# A nanobody against zinc finger CCCH domain-containing protein 48-like

The target was zinc finger CCCH domain-containing protein 48-like, from Pentapetalae.

Target sequence: MSVLCWDNYLLSCSLDQTIKVWASASTGAGEIEVIYTQNEDHGVLALKGMHDMEGKPILLCACNDDTVHLYELPTFVERGKIYSRREVLVLQVAPTHGLFFTGDGAGTLSVWKWSGESKQALL

Starting nanobody, numbered sequentially along the chain: QVQLQESGGGLVQPGGSLRLSCAASGSTSSIDINGWYRQAPGKQRELVAAINSDGGTNYADSVKGRFTISRDNAKNTVYLQMNSLKPEDTAVYYCTALVWRYSAYYWGQGTQVTVSS

Modelled complex:
């Protein structure tokens, strides 16, 4: 399970194949509650947030099927999906918009530049 | 503010169908995600289906292939078509609306669906 803070929301991922979005209850009682669940087809290992080259918020979601999904927030529209040779063990986001890194179980380090239509590794 | 009103619940035999409706009023243009949740007695509420602004859909595994979420933007209404209903689908169904930029989520009052012979 991994946890990410974005704006006033908390996002969590799980091997139960979900990403959950948590927020304070609308009653103002100080509780947090799940306000949205994104169902995936595989266990979700890690989340990272970045912005694309247009400044749009993108959620990176590494799954245990050797993929990383890219969702635009807040709508969870899927913007893209990348495939790795092995499970992605490390996700890191560069300060430059649209750049991120994956480290997989085969020891491959990849650099990605997300420009909307391009999904190619830059190594 | 957004107000949500569910309708279409009721008693149905196993294998039957129901169509739930959720009418939205108020500041509806800001909604990012519409959804349906359900809660059975003694259980935690769970997401059933959601539809985003692009029309992309998200379903719980337990309802895939049987339930369909859709939206009519002209009527500000979200639907849940429930087919091949099973006793385990018995629950109160709530429609929801997420407005991310205001950190707001809205729930309807719920409509009971009972699947029983």
């Amino acid at each position: 399970m991994s946890v990410l803070c974005w704006d006033n929301y908390l996002l969590s991922c799980s091997l139960d194949q979900t990403i959950k979005v948590w927020a304070s209850a609308s009653t103002g009682a100080g509780e947090i509650e799940v306000i949205y669940t994104q169902n995936e087809d595989h266990g979700v290992l890690a989340l990272k947030g970045m912005h694309d080259m247009e400044g749009k918020p993108i959620l990176l979601c590494a799954c245990n099927d050797d993929t990383v999904h890219l969702y635009e927030l807040p709508t969870f529209v899927e913007r893209g999906k990348i495939y790795s040779r092995r499970e992605v063990l490390v996700l890191q986001v560069a300060p430059t918009h649209g750049l991120f890194f994956t480290g997989d179980g085969a020891g491959t380090l990849s650099v990605w530049k997300w420009s909307g239509e391009s999904k190619q590794a830059l190594l | 503010q957004v107000q949500l009103q569910e309708s279409g619940g009721g008693l149905v035999q196993p294998g039957g169908s129901l169509r739930l409706s959720c009418a939205a009023s108020g500041s509806t243009s800001s909604i990012d995600i519409n959804g349906w949740y359900r809660q059975a007695p003694g259980k935690q509420r769970e997401l059933v289906a959601a539809i985003n602004s692009d029309g992309g859909t998200n379903y719980a595994d337990s309802v895939k292939g049987r339930f369909t979420i859709s939206r009519d933007n002209a009527k500000n209404t979200v639907y849940l078509q429930m087919n091949s209903l099973k006793p385990e689908d018995t629950a109160v169904y709530y429609c929801t609306a997420l407005v991310w930029r205001y950190s707001a989520y809205y729930w309807g009052q719920g409509t009971q669906v009972t699947v029983s012979s």

Nothing was measured: all structures and effects on binding are model predictions.

## CDR1 and CDR3 around target Y9 and I35

When W100I was introduced, the predicted complex was weaker. In CDR3, the tryptophan had hydrogen-bonded to target D7 and lain against Y9, V21, L73 and P74. Isoleucine has neither that reach nor a side-chain donor, and the mutant found no reliable binding mode.

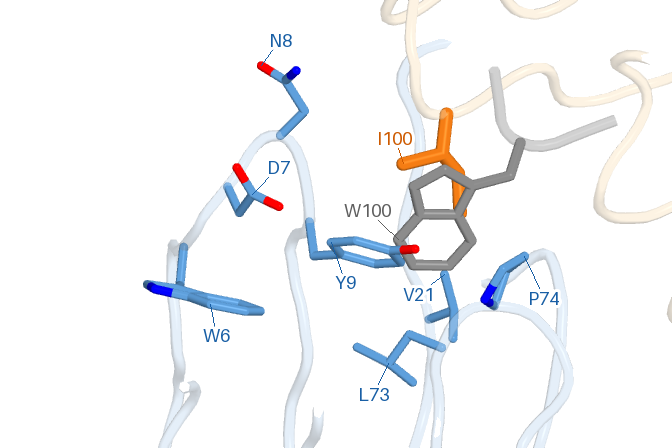
W100I near target D7, Y9 and P74, with the old side chain gray, the new one orange and target residues blue. Here and below, any dashes link polar atoms that lie close in one sampled model; the description keeps to bonds found in a majority of the models.

I33F+L98V+W100I was predicted to be strongly affinity-enhancing and became the parent sequence. The nanobody shifted. In CDR1, I33 had touched target Y36 and T75, whereas F33 covered V21, I35, Y36 and P74. V98 kept the contact with target I35, and I100 rested on N8 and Y9. Since W100I alone had hurt, context mattered: perhaps the phenyl ring took over the V21 and P74 surface that tryptophan vacated.

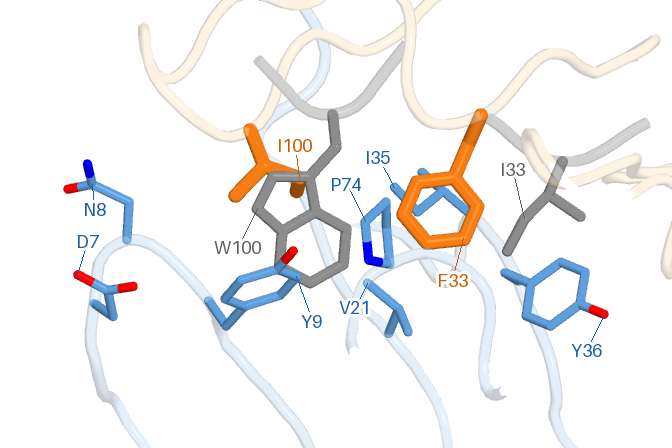
W100I and I33F with target Y9, V21, I35, Y36 and P74.

F33I+I100L+R101P greatly loosened the modelled grip, leaving no dependable pose. It removed the ring at 33, reshaped the side chain facing target Y9, and put proline where the backbone of R101 had hydrogen-bonded to target N8. Proline restricts a loop and lacks an amide hydrogen, but any of these changes could have been responsible.

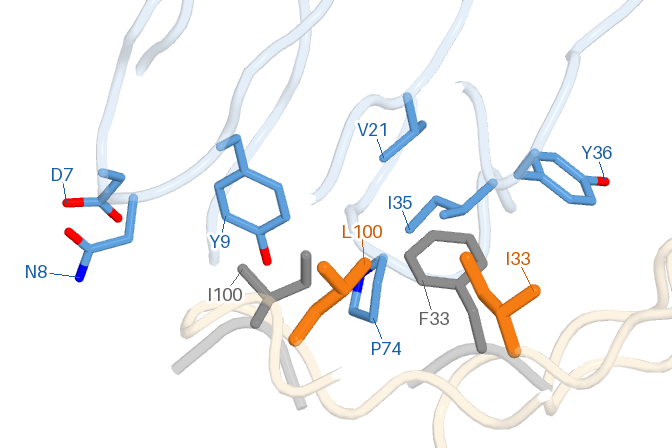
F33I and I100L near target Y9, V21, I35 and Y36.

For F33M+R101L+Y105V, predicted affinity declined sharply, again without a trustworthy pose. Besides replacing F33 and R101, this mutant lost a CDR3 tyrosine that had lain along target A23, S24, A25 and I35 and hydrogen-bonded to E33. Giving up both aromatic rings may have cost too much packing.

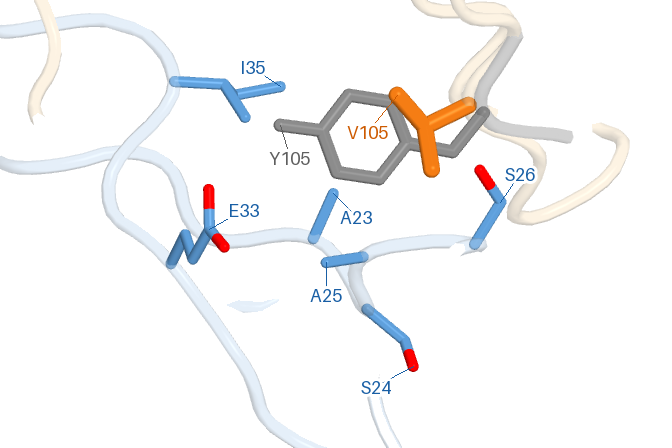
Y105V laid onto the earlier pose, beside target A23 to S26, E33 and I35.

## The flanks at target T75 and S24

N52D+S53N+S103D came with a large predicted loss in complex formation and no credible docking. In CDR2, N52 had hydrogen-bonded to target Y36 and the T75 backbone, while both serines were peripheral. Aspartate cannot donate hydrogen bonds as asparagine does, a plausible cause, although N52D was never tried alone.

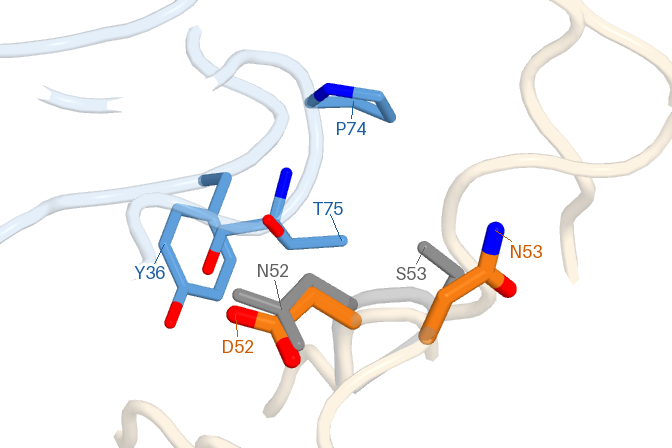
N52D and S53N laid onto the earlier pose, near target Y36, P74 and T75.

With Y105H, the computed complex was tighter, and the change was kept. Histidine gave up tyrosine's packing and its hydrogen bond to target E33, bonding instead to the S24 backbone, while framework W107 came against target S26. The smaller ring may have let this edge of the nanobody settle closer to the target loop.

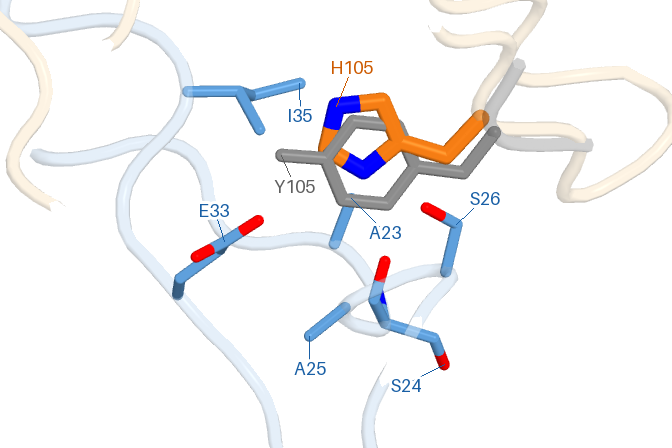
Y105H beside target S24, A25, S26, E33 and I35.

D54G+T57P scored as strongly affinity-enhancing in the model and joined the parent sequence. D54 had pressed against target T75 and V77, whereas glycine only grazed T75, and position 57 stayed marginal to Y36. N52 gained packing on target P74, and framework L47 lost it on V34. These contacts hardly explain so large a gain. Removing a poorly partnered charge or favoring a better CDR2 conformation might.

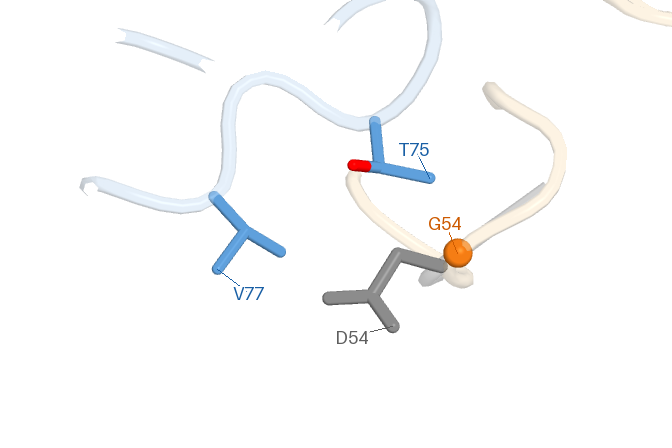
D54G next to target T75 and V77.

G56I+I100Y loosened the predicted grip considerably. Position 56 kept its backbone hydrogen bond to target Y36, and Y100 actually reached further than isoleucine, adding target V21, I35 and a hydrogen bond to the W22 backbone. N52, however, lost target P74. The bulkier residues may have strained the fit; extra contacts did not ensure a better design.

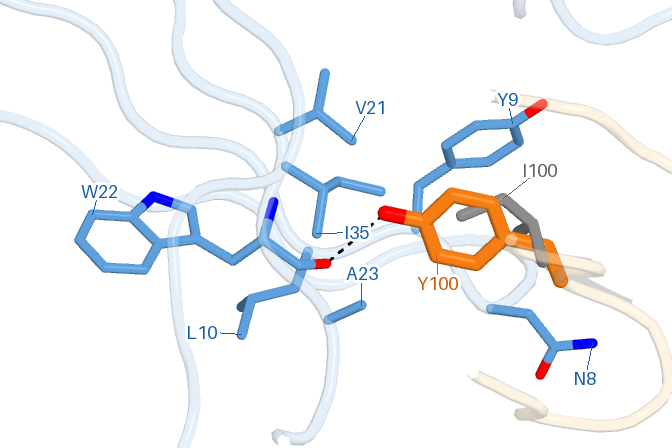
I100Y among target N8, Y9, V21, W22 and I35.

For H105Q, predicted affinity held steady, and histidine stayed. In the current parent sequence, H105 bonded to the target S24 backbone, packed against A25 and S26, and made main-chain hydrogen bonds with T27. Glutamine merely brushed the area, suggesting that those contacts were dispensable.

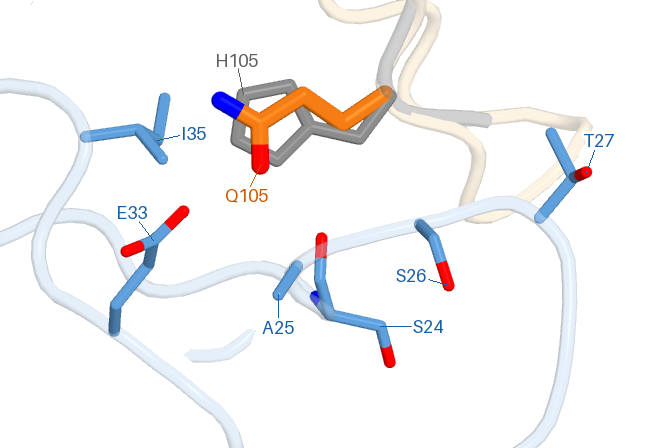
H105Q along target S24 to T27, E33 and I35.

## The patch around target I35 and Y36, and its rim

D32V+F33V brought a large computed loss, and the nanobody could not be placed reliably. D32 had leaned on target P74, next to the broad footprint of F33. Valine is hydrophobic but probably too short to span target V21 to P74, though D32V may also have contributed.

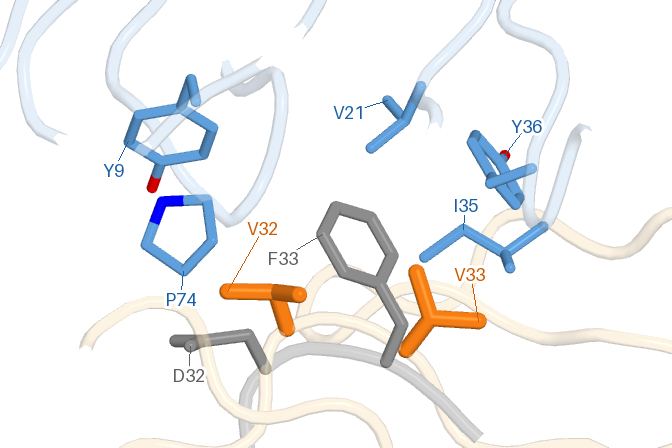
F33V and D32V near target V21, I35, Y36 and P74.

When V98T was introduced, the predicted complex was essentially no different, so valine remained. Threonine has nearly the same shape and still packed against target I35, while H105 traded its bond to the target S24 backbone for one to E33. Shape seemed to matter more here than a wholly nonpolar side chain.

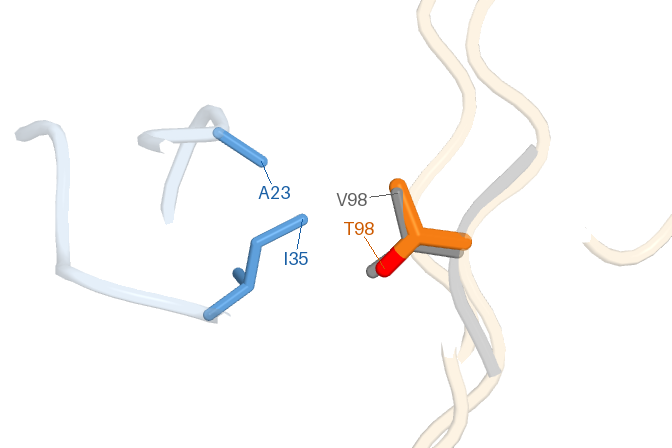
V98T beside target A23 and I35.

N58S+I100V was affinity-preserving in the prediction and was not adopted. Serine retained the hydrogen bond from position 58 to the target T37 backbone and added packing on Y36. Valine, like isoleucine, sat on target N8 and Y9. Both smaller residues apparently did the same jobs as their predecessors.

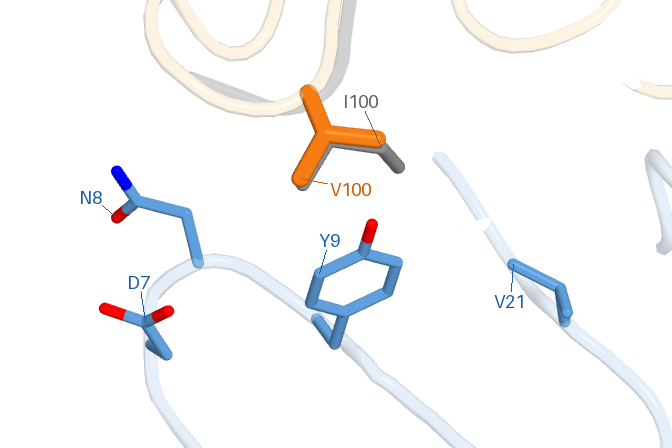
I100V near target N8, Y9 and V21.

F33Q greatly loosened the modelled grip and left no convincing pose. As a single change, it isolated the value of F33. A flexible, polar amide is presumably a poor substitute for a flat hydrophobic ring against target V21, I35, Y36 and P74.

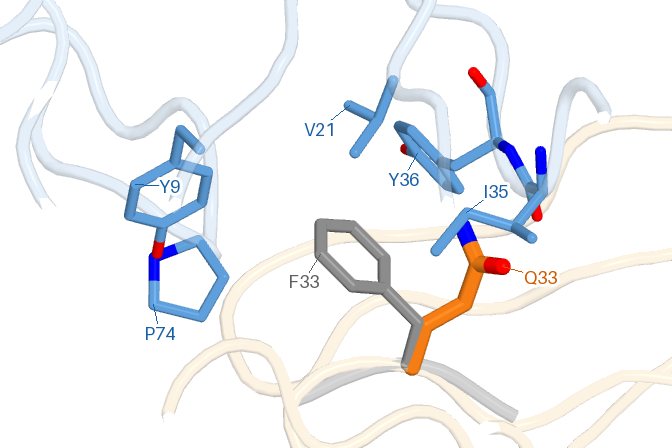
F33Q laid onto the earlier pose, facing target V21, I35, Y36 and P74.

For F33I+G56Y, expected affinity fell steeply. I33 still met target I35 and Y36 but no longer reached V21 or P74. Y56 added nothing to the backbone bond that glycine already made with target Y36, and N52 swapped packing on target P74 for a hydrogen bond to its backbone. The shrunken footprint at 33 was a likely cause, though losing the glycine could also have mattered.

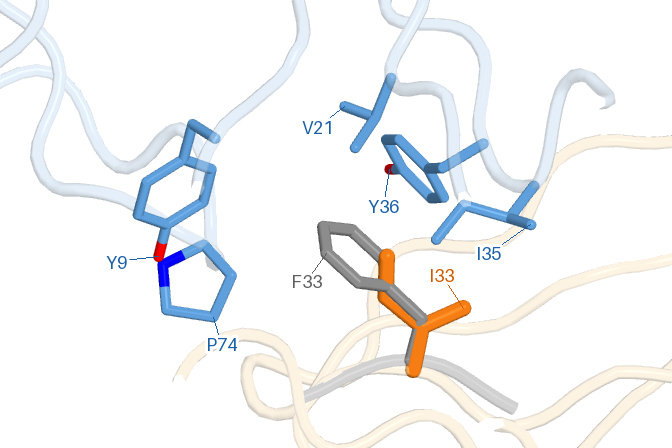
F33I with target V21, I35, Y36 and P74.

G54S+I100S+S103T produced a large predicted loss. S54 gained packing and a hydrogen bond to the backbone at target T75, but S100 held only Y9, losing N8, and T103 remained peripheral. N52 lost target P74, and H105 its bond to S24. Thinner packing at 100 or a disturbed CDR2 may have outweighed the new bond.

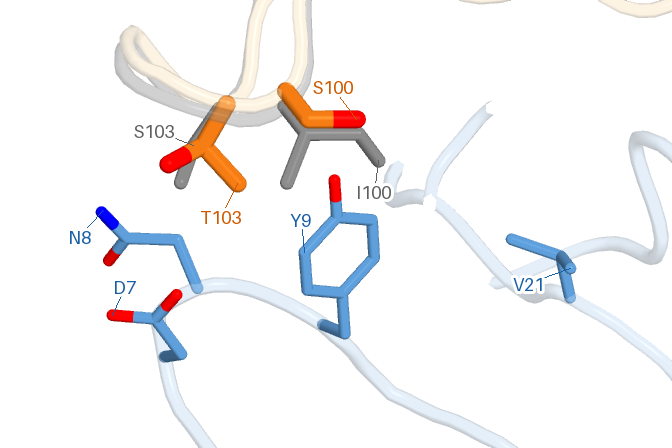
I100S and S103T near target D7, N8 and Y9.

With F33V+I100R, the computed complex was much weaker. V33 reached only target I35 and Y36, and R100 scarcely met Y9, forming no salt bridge to the nearby D7. R101 lost its backbone bond to target N8, and N52 its packing on P74. Both changes reduced hydrophobic contact, which probably contributed.

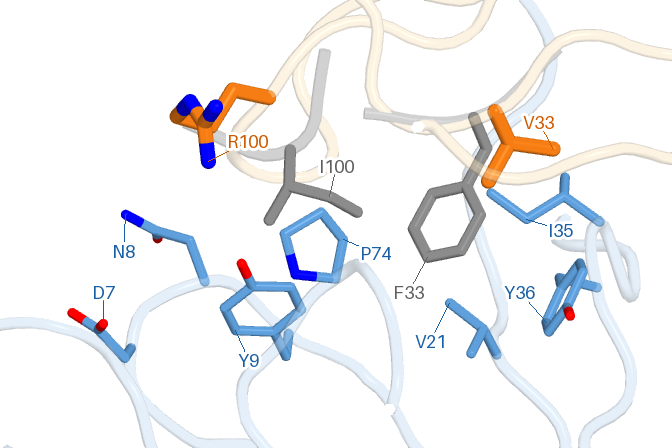
F33V and I100R near target D7, Y9, I35 and Y36.

## What the target wants

The best design carried I33F+D54G+T57P+L98V+W100I+Y105H. It was predicted to bind far better than the starting nanobody, with a confidently modelled interface.

Final sequence: QVQLQESGGGLVQPGGSLRLSCAASGSTSSIDFNGWYRQAPGKQRELVAAINSGGGPNYADSVKGRFTISRDNAKNTVYLQMNSLKPEDTAVYYCTAVVIRYSAHYWGQGTQVTVSS

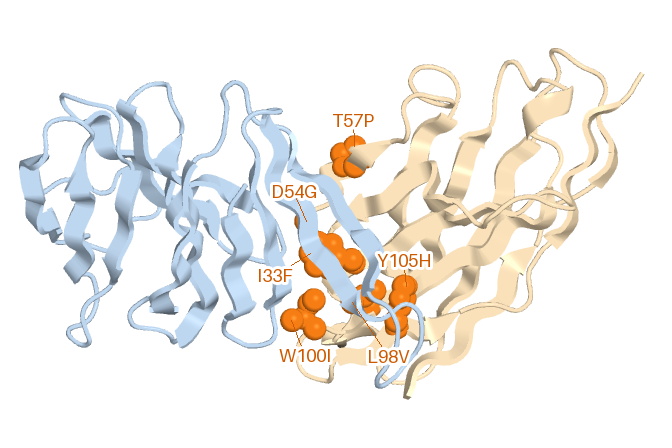
The final complex, with the target pale blue, the nanobody pale orange and side chains differing from the start as orange spheres.

The predictions favor, above all, phenylalanine at binder position 33, covering target V21, I35, Y36 and P74. Every mutant that replaced it fared far worse. Alongside it, they favor compact, branched side chains: valine or threonine at 98 against target I35, and isoleucine or valine at 100 against target N8 and Y9.

In CDR2, the favored arrangement pairs G54 with P57 and keeps hydrogen bonds from N52 to target Y36 and T75, from the G56 backbone to target Y36, and from asparagine or serine at 58 to target T37. At 105, beside the target's S24 to T27 stretch, histidine beat tyrosine, and glutamine did about as well as histidine.

Aliphatic or polar replacements for F33 are the clearest thing to avoid. The predictions also argue against bulk at 56, aspartate at 52, replacing R101, and leucine, tyrosine, serine or arginine at 100, although each of these was seen only in combination with other changes.